# Minibinder design against a bacterial two-component system response regulator

Target response regulator: MDQKKILIADDNENIREALTYLLEDEGYKLSLAKDGAETLKKVKEVHPDILFLDIMMPEINGYDVCKTIKSDPSLKDVYIIMLTAKGQVAEQERGKEVGADEYIVKPFSPMEILTKIKNILDA

Starting binder: MSEEDRLFRYLAALLMQLPLAVEEAKEIYRRWRAAKDDPEERRKAKEELYEVVEEFEDEVEEVFFPDQ

The predicted pose of the binder on its target:
Amino acid sequence: MDQKKILIADDNENIREALTYLLEDEGYKLSLAKDGAETLKKVKEVHPDILFLDIMMPEINGYDVCKTIKSDPSLKDVYIIMLTAKGQVAEQERGKEVGADEYIVKPFSPMEILTKIKNILDA
Amino acid sequence: MSEEDRLFRYLAALLMQLPLAVEEAKEIYRRWRAAKDDPEERRKAKEELYEVVEEFEDEVEEVFFPDQ
């Protein structure tokens, strides 16, 4: 059985590293993206099972990335978890409009991340 | 991976989201990872990370465990 794949898309280096350090050695194949353009390229190259997607990326923001991915029939099975800033209710509502599967508010609980991944991948 | 290693990763990821703790947490994590064949150095890194958690105990509690 092939290793499950997770793509982490966030322009904040500390968030990318926090998730990487949390998830390395958990048995997943990890990939990173630092902006929306790189995210779209790597989603097609990697076809991750889960995409962690920061909303506030420069140029192509997370909403536009999510909408693009969910509009592509070959990528609609990618499970998208939006990473949102604390206190932004409208961002969560917009994420639902573009087809995001779940949300996590930053700063995130490491336990919540691991639990969500296992629930998604073990279902 | 052992439960101690998993806890270490949890705490490191938690501290890396705190602006005043992030650089120290990254440094400790990198030493821990580089010492995978050196149990004594890994134990020292774990102790150092726990000291950082204690140093930022109030912020960790406020940010990640806000309801008591």

All structures and binding effects were predicted by computation, and none was measured experimentally.

## The N-terminus and helix 1

The first mutant changed binder methionine 1, which lay against target Asp25 and Glu26, to asparagine. The edit was predicted to be neutral, so the starting binder remained the parent sequence. Asn1 made no lasting contact, suggesting that the methionine's packing mattered little.

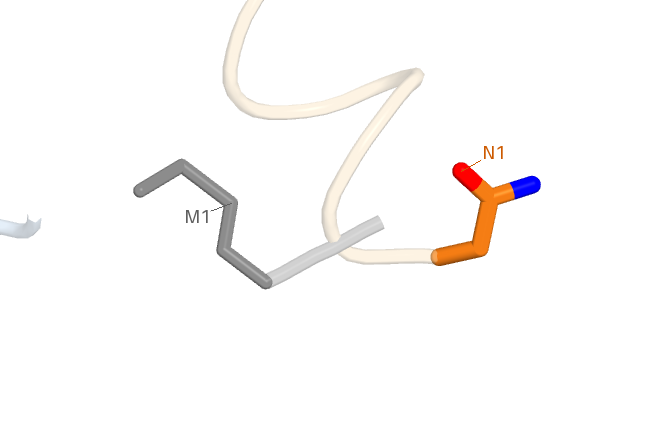
Methionine 1 to asparagine, with the old binder overlaid on the new pose; close-ups show old side chains gray, new ones orange and target residues blue, though none was near enough here. Each close-up shows one of several predicted models, with close polar atoms joined by dashes; the text goes by what most predictions agree on, which may be fewer bonds.

Binder glutamine 17, which packed against target Pro107 and Phe108 and hydrogen-bonded to the Phe108 backbone, was changed to tyrosine. This mutant ranked far lower and was dropped. It could not be placed reliably on the target, perhaps because the bulky ring could not reproduce the amide's fit and hydrogen bond.

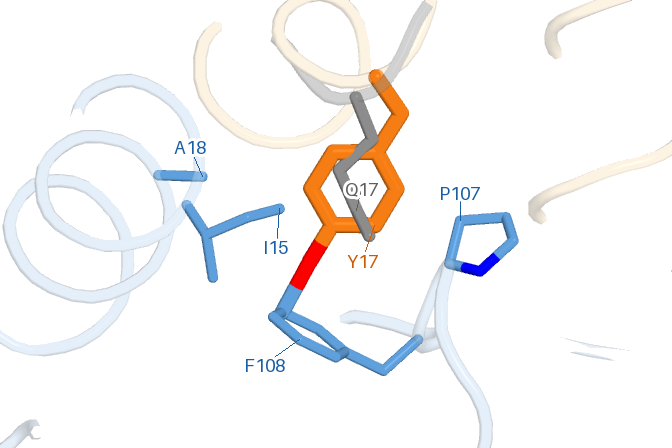
Glutamine 17 to tyrosine, with target Ile15, Ala18, Pro107 and Phe108.

Changing binder methionine 16 to leucine altered a residue resting on target Glu17, Ala18 and Tyr21. The mutant ranked higher and became the parent sequence. Leu16 kept those partners, and binder Lys26 gained a salt bridge to target Glu13. The less flexible leucine may have covered this surface at a lower entropic cost.

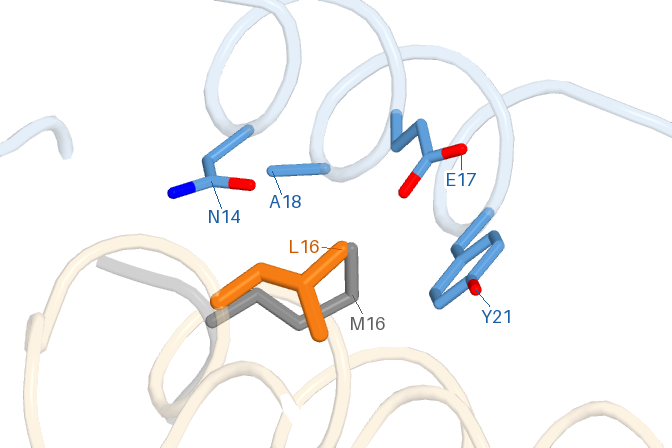
Methionine 16 to leucine, with target Asn14, Glu17, Ala18 and Tyr21.

The next mutant changed binder arginine 9 to tyrosine and leucine 16 to tyrosine. Arg9 had bonded to the target's Tyr21 backbone and formed a salt bridge with Asp25, while Leu16 had covered target Glu17, Ala18 and Tyr21. The pair was predicted to diminish binding sharply and was discarded. No dependable pose emerged; lost charge, crowding or both could have been responsible.

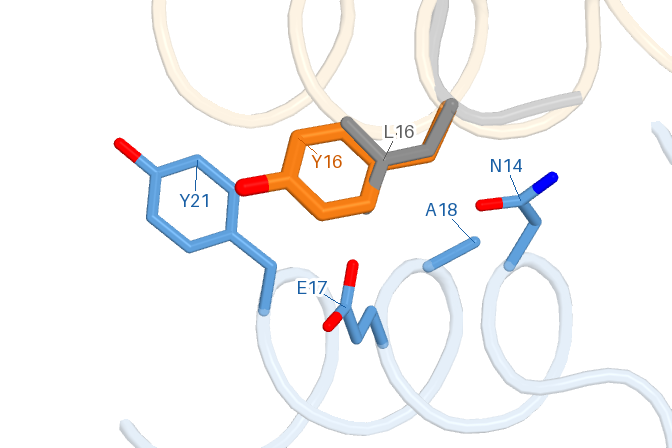
Leucine 16 to tyrosine, with target Asn14, Glu17, Ala18 and Tyr21.

## The target's Pro107 loop and neighboring helices

Binder valine 63, in helix 3 against target Pro107, was changed to isoleucine. The ranking hardly moved, and valine stayed. Ile63 still met only Pro107, so its extra carbon apparently added little. Elsewhere, binder Ala12 reached target Tyr21, and binder Lys26 stopped packing against target Glu17.

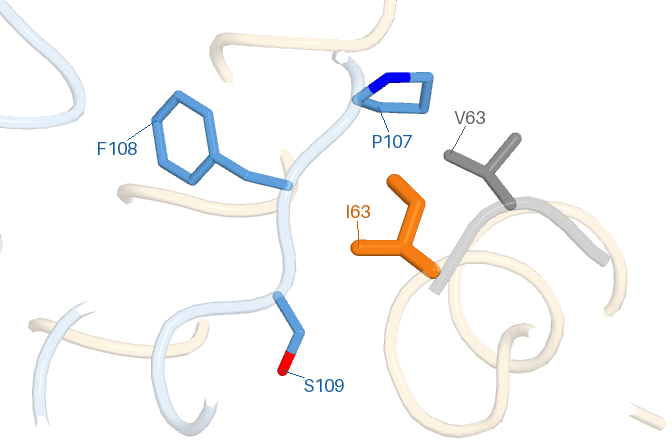
Valine 63 to isoleucine, with the old binder overlaid on the new pose beside target Pro107, Phe108 and Ser109.

Three edits in binder helix 1 came together: arginine 9 to lysine, tyrosine 10 to serine and alanine 13 to serine. On the target, Arg9 had engaged Tyr21 and Asp25, Tyr10 had covered Leu22, Pro110, Met111 and Leu114, and Ala13 had touched Ala18. Predicted to be strongly deleterious, the set was rejected. The pose was uncertain, but small polar serines plausibly suited this hydrophobic patch poorly.

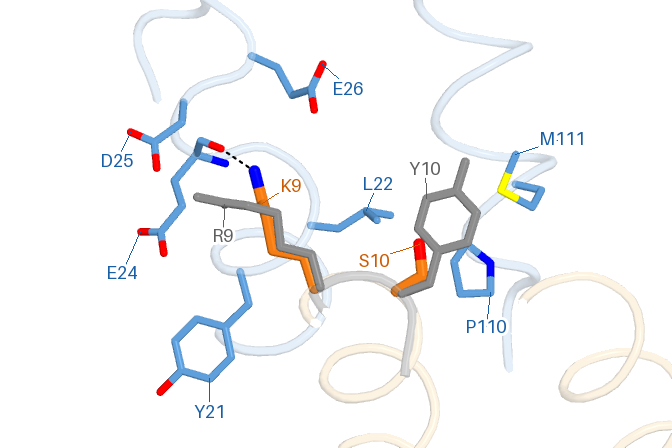
Arginine 9 to lysine and tyrosine 10 to serine, with target residues including Leu22, Asp25, Pro110 and Met111.

## The acidic patch and flanking contacts

Binder arginine 9 to lysine was then paired with aspartate 67 to glycine. Arg9 had held the target's Tyr21 backbone and Asp25, whereas Asp67, in the binder's tail, had no stable partner. This mutant was predicted to boost binding, and both edits were carried forward. Lys9 packed against target Leu22, bonded to the Glu24 backbone and paired with Glu26. Gly67 stayed free, and binder Lys26 lost its bridge to target Glu13. Lysine may have fitted the acidic patch better, though removing a negative charge could also have helped.

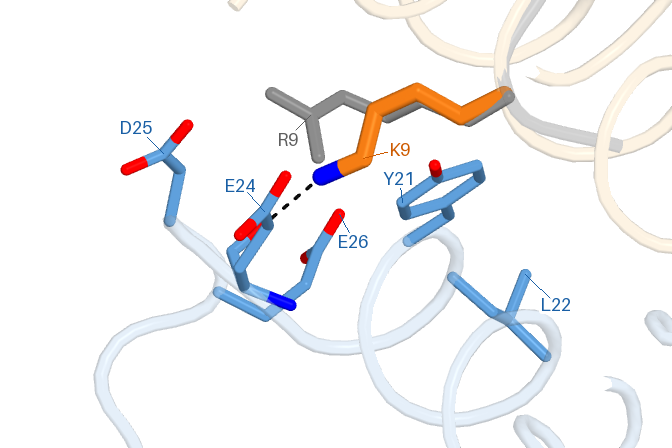
Arginine 9 to lysine, with target Tyr21, Leu22, Glu24, Asp25 and Glu26.

Another mutant changed binder methionine 1 to tyrosine, lysine 9 to asparagine and arginine 33 to asparagine. Met1 had touched target Asp25, Lys9 had engaged Leu22, Glu24 and Glu26, and Arg33 in helix 2 had bridged to Glu24 and Asp25. It ranked far below the parent sequence, which stood. Tyr1 added a hydrogen bond to target Glu26, Asn9 bonded to Asp25 and the Tyr21 backbone, and Asn33 lost contact. Neutral hydrogen bonds probably could not replace the salt bridges.

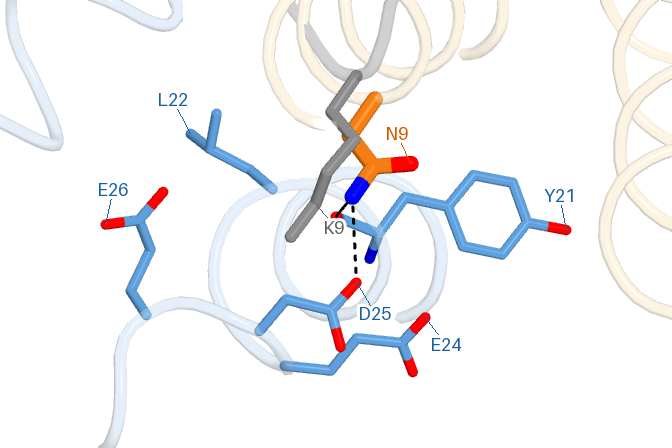
Lysine 9 to asparagine, with target Tyr21, Leu22, Glu24, Asp25 and Glu26.

## The hydrophobic patch and target Asn14

Binder tyrosine 10 to phenylalanine was combined with valine 22 to leucine and phenylalanine 64 to tyrosine. The old residues had contacted, respectively, the target's hydrophobic patch around Pro110, its Asn14, and its Pro107 and Phe108. A large predicted loss of binding ruled the combination out. Binder Phe10 and Leu22 kept their partners, but Tyr64 only grazed target Ser109, and binder Lys9 lost its bridge to target Glu26. Those losses may have contributed, though no edit was isolated.

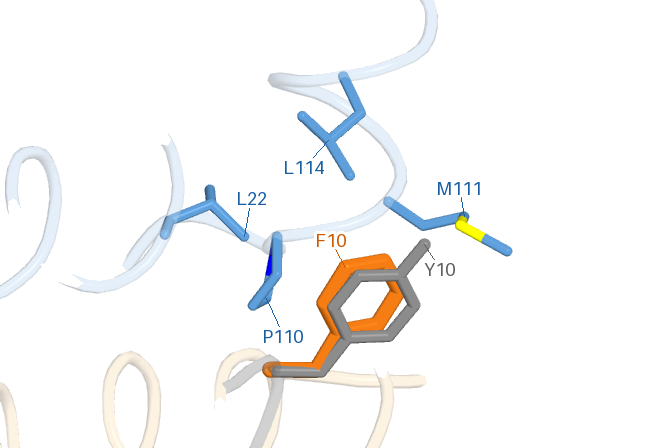
Tyrosine 10 to phenylalanine, with target Leu22, Pro110, Met111 and Leu114.

Next came binder lysine 9 to methionine and valine 22 to alanine, replacing residues at the target's acidic patch and Asn14, respectively. The mutant ranked lower and was set aside. Met9 merely brushed target Tyr21, Leu22 and Asp25, Ala22 scarcely reached Asn14, and binder Phe64 left target Pro107 and Phe108. Losing the positive charge was one plausible cause, despite a new bridge from binder Arg30 to target Glu17.

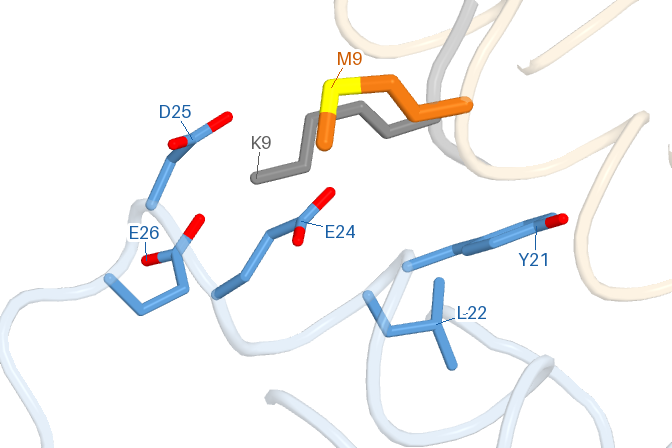
Lysine 9 to methionine, with target Tyr21, Leu22, Glu24, Asp25 and Glu26.

Binder valine 22 to alanine was also tried with arginine 30 to lysine and glutamate 57 to arginine. Val22 had rested on target Asn14, Arg30 had skimmed Glu17 and Tyr21, and Glu57 in helix 3 had no regular partner. The set was predicted to be beneficial and entered the parent sequence. Ala22 and Lys30 only grazed target Asn14 and Tyr21, respectively, and Arg57 stayed free. Binder Lys9 traded target Glu26 for Asp25 and bonded to the Tyr21 backbone, while binder Lys26 regained target Glu13. The benefit may have been indirect, since the edited residues' own contacts did not explain it.

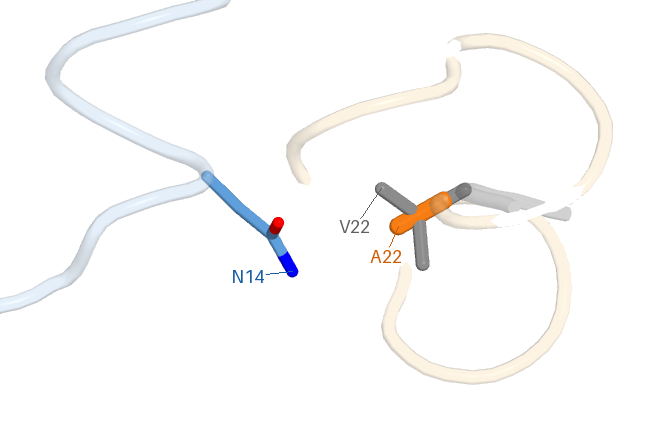
Valine 22 to alanine, with target Asn14.

## The target loop around Phe108

Binder glutamine 17, still against target Pro107 and Phe108 and bonded to the latter's backbone, was changed to serine. The edit was predicted to be strongly deleterious, so glutamine remained. Ser17 touched both residues but lacked the hydrogen bond, probably because it was too short to reach.

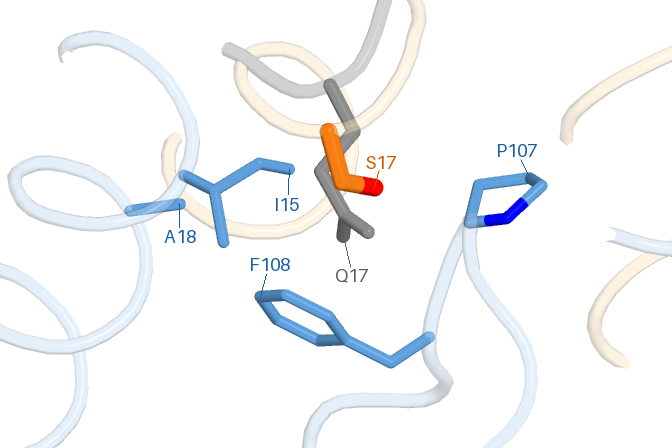
Glutamine 17 to serine, with target Ile15, Ala18, Pro107 and Phe108.

Binder valine 63 to isoleucine was repeated in the updated parent sequence, where valine still met target Pro107. It was again predicted to be neutral and was not kept. Ile63 reached target Ser109 as well, but that contact seemed to be worth little.

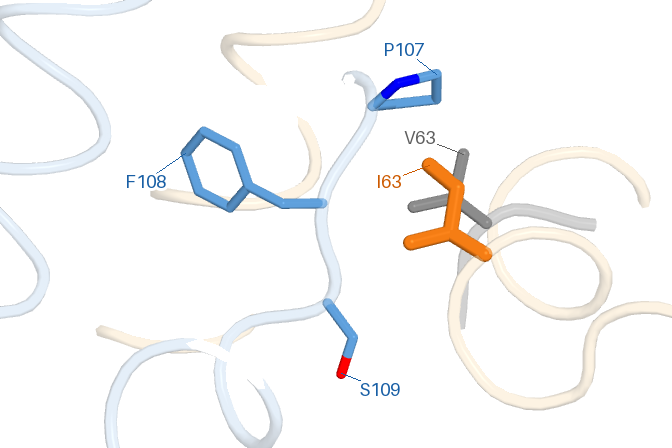
Valine 63 to isoleucine, with target Pro107, Phe108 and Ser109.

## The interface center and periphery

Binder alanine 13 to valine was paired with phenylalanine 64 to leucine. Ala13 had touched only target Ala18, and Phe64 by then had no persistent contact. The mutant ranked higher and became the parent sequence. Val13 packed against target Ala18, Tyr21, Leu22 and Pro110, while Leu64 brushed Ser109. Fuller hydrophobic packing likely outweighed losses such as the bridge from binder Arg6 to target Glu26, although the edits were not tested separately.

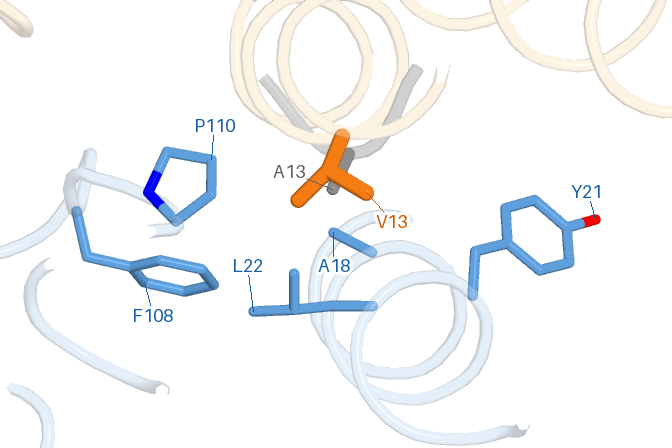
Alanine 13 to valine, with target Ala18, Tyr21, Leu22, Phe108 and Pro110.

A further mutant changed binder lysine 9 to asparagine, valine 13 to isoleucine and lysine 30 to isoleucine. Lys9 had held target Asp25 and the Tyr21 backbone, Val13 had filled the hydrophobic center, and Lys30 had skimmed Tyr21. The edits were predicted to diminish binding and were dropped. Ile13 and Ile30 kept their predecessors' contacts, but Asn9 held none, and binder Tyr29 lost its hydrogen bond to target Glu24. A looser hold on the acidic patch was a likely reason.

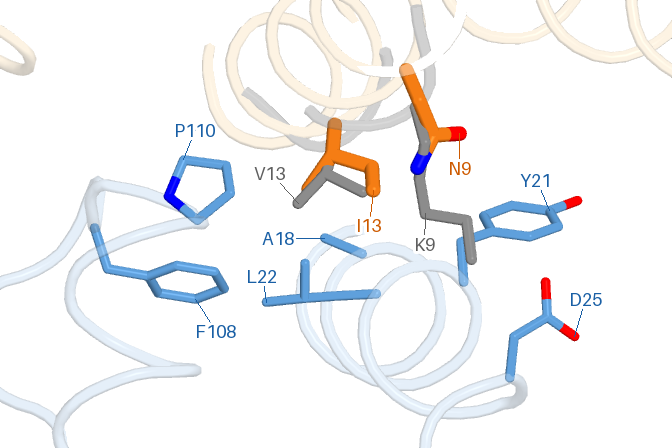
Valine 13 to isoleucine and lysine 9 to asparagine, with target residues including Ala18, Tyr21, Asp25 and Pro110.

Binder glutamate 51, a helix 3 residue without a stable target partner, was changed to alanine. The mutant ranked about level with the parent sequence and was not adopted. Ala51 was likewise unengaged, consistent with a position outside the interface.

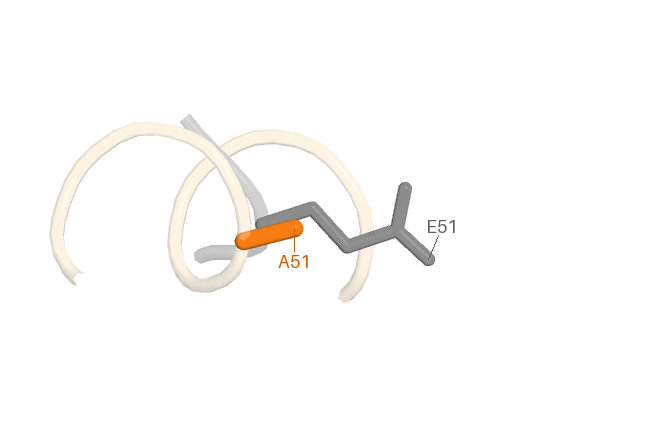
Glutamate 51 to alanine, with no target residue near enough to show.

## The whole interface

The best design was the mutant that introduced Val13 and Leu64, and it also carried Lys9, Leu16, Ala22, Lys30, Arg57 and Gly67 from earlier edits. It ranked far higher than the starting binder, with a confidently predicted interface.

Final binder: MSEEDRLFKYLAVLLLQLPLAAEEAKEIYKRWRAAKDDPEERRKAKEELYEVVEEFRDEVEEVLFPGQ

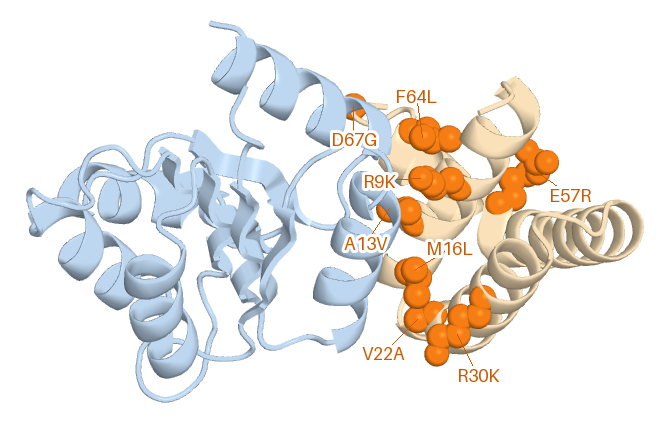
The final complex, with the target pale blue, the binder pale orange and side chains that differ from the start as orange spheres.

The predictions favored a hydrophobic face on binder helix 1: Tyr10 over target Leu22, Pro110, Met111 and Leu114, a compact branched residue such as valine at 13, and leucine at 16 against target Ala18 and Tyr21. They also favored binder Gln17, whose amide reached the target's Phe108 backbone. Around this center, the preferred designs set positive charges against target acids: Lys9 at Asp25, Lys26 at Glu13 and Glu17, and Arg33 at Glu24 and Asp25. Single edits at binder positions 1, 51 and 63 made little difference.

The predictions most clearly disfavored replacing binder Gln17 with serine or tyrosine. On the weaker evidence of combined edits, they also argued against uncharged residues at 9 and 33, serines at 10 and 13, and tyrosine at 16 or 64.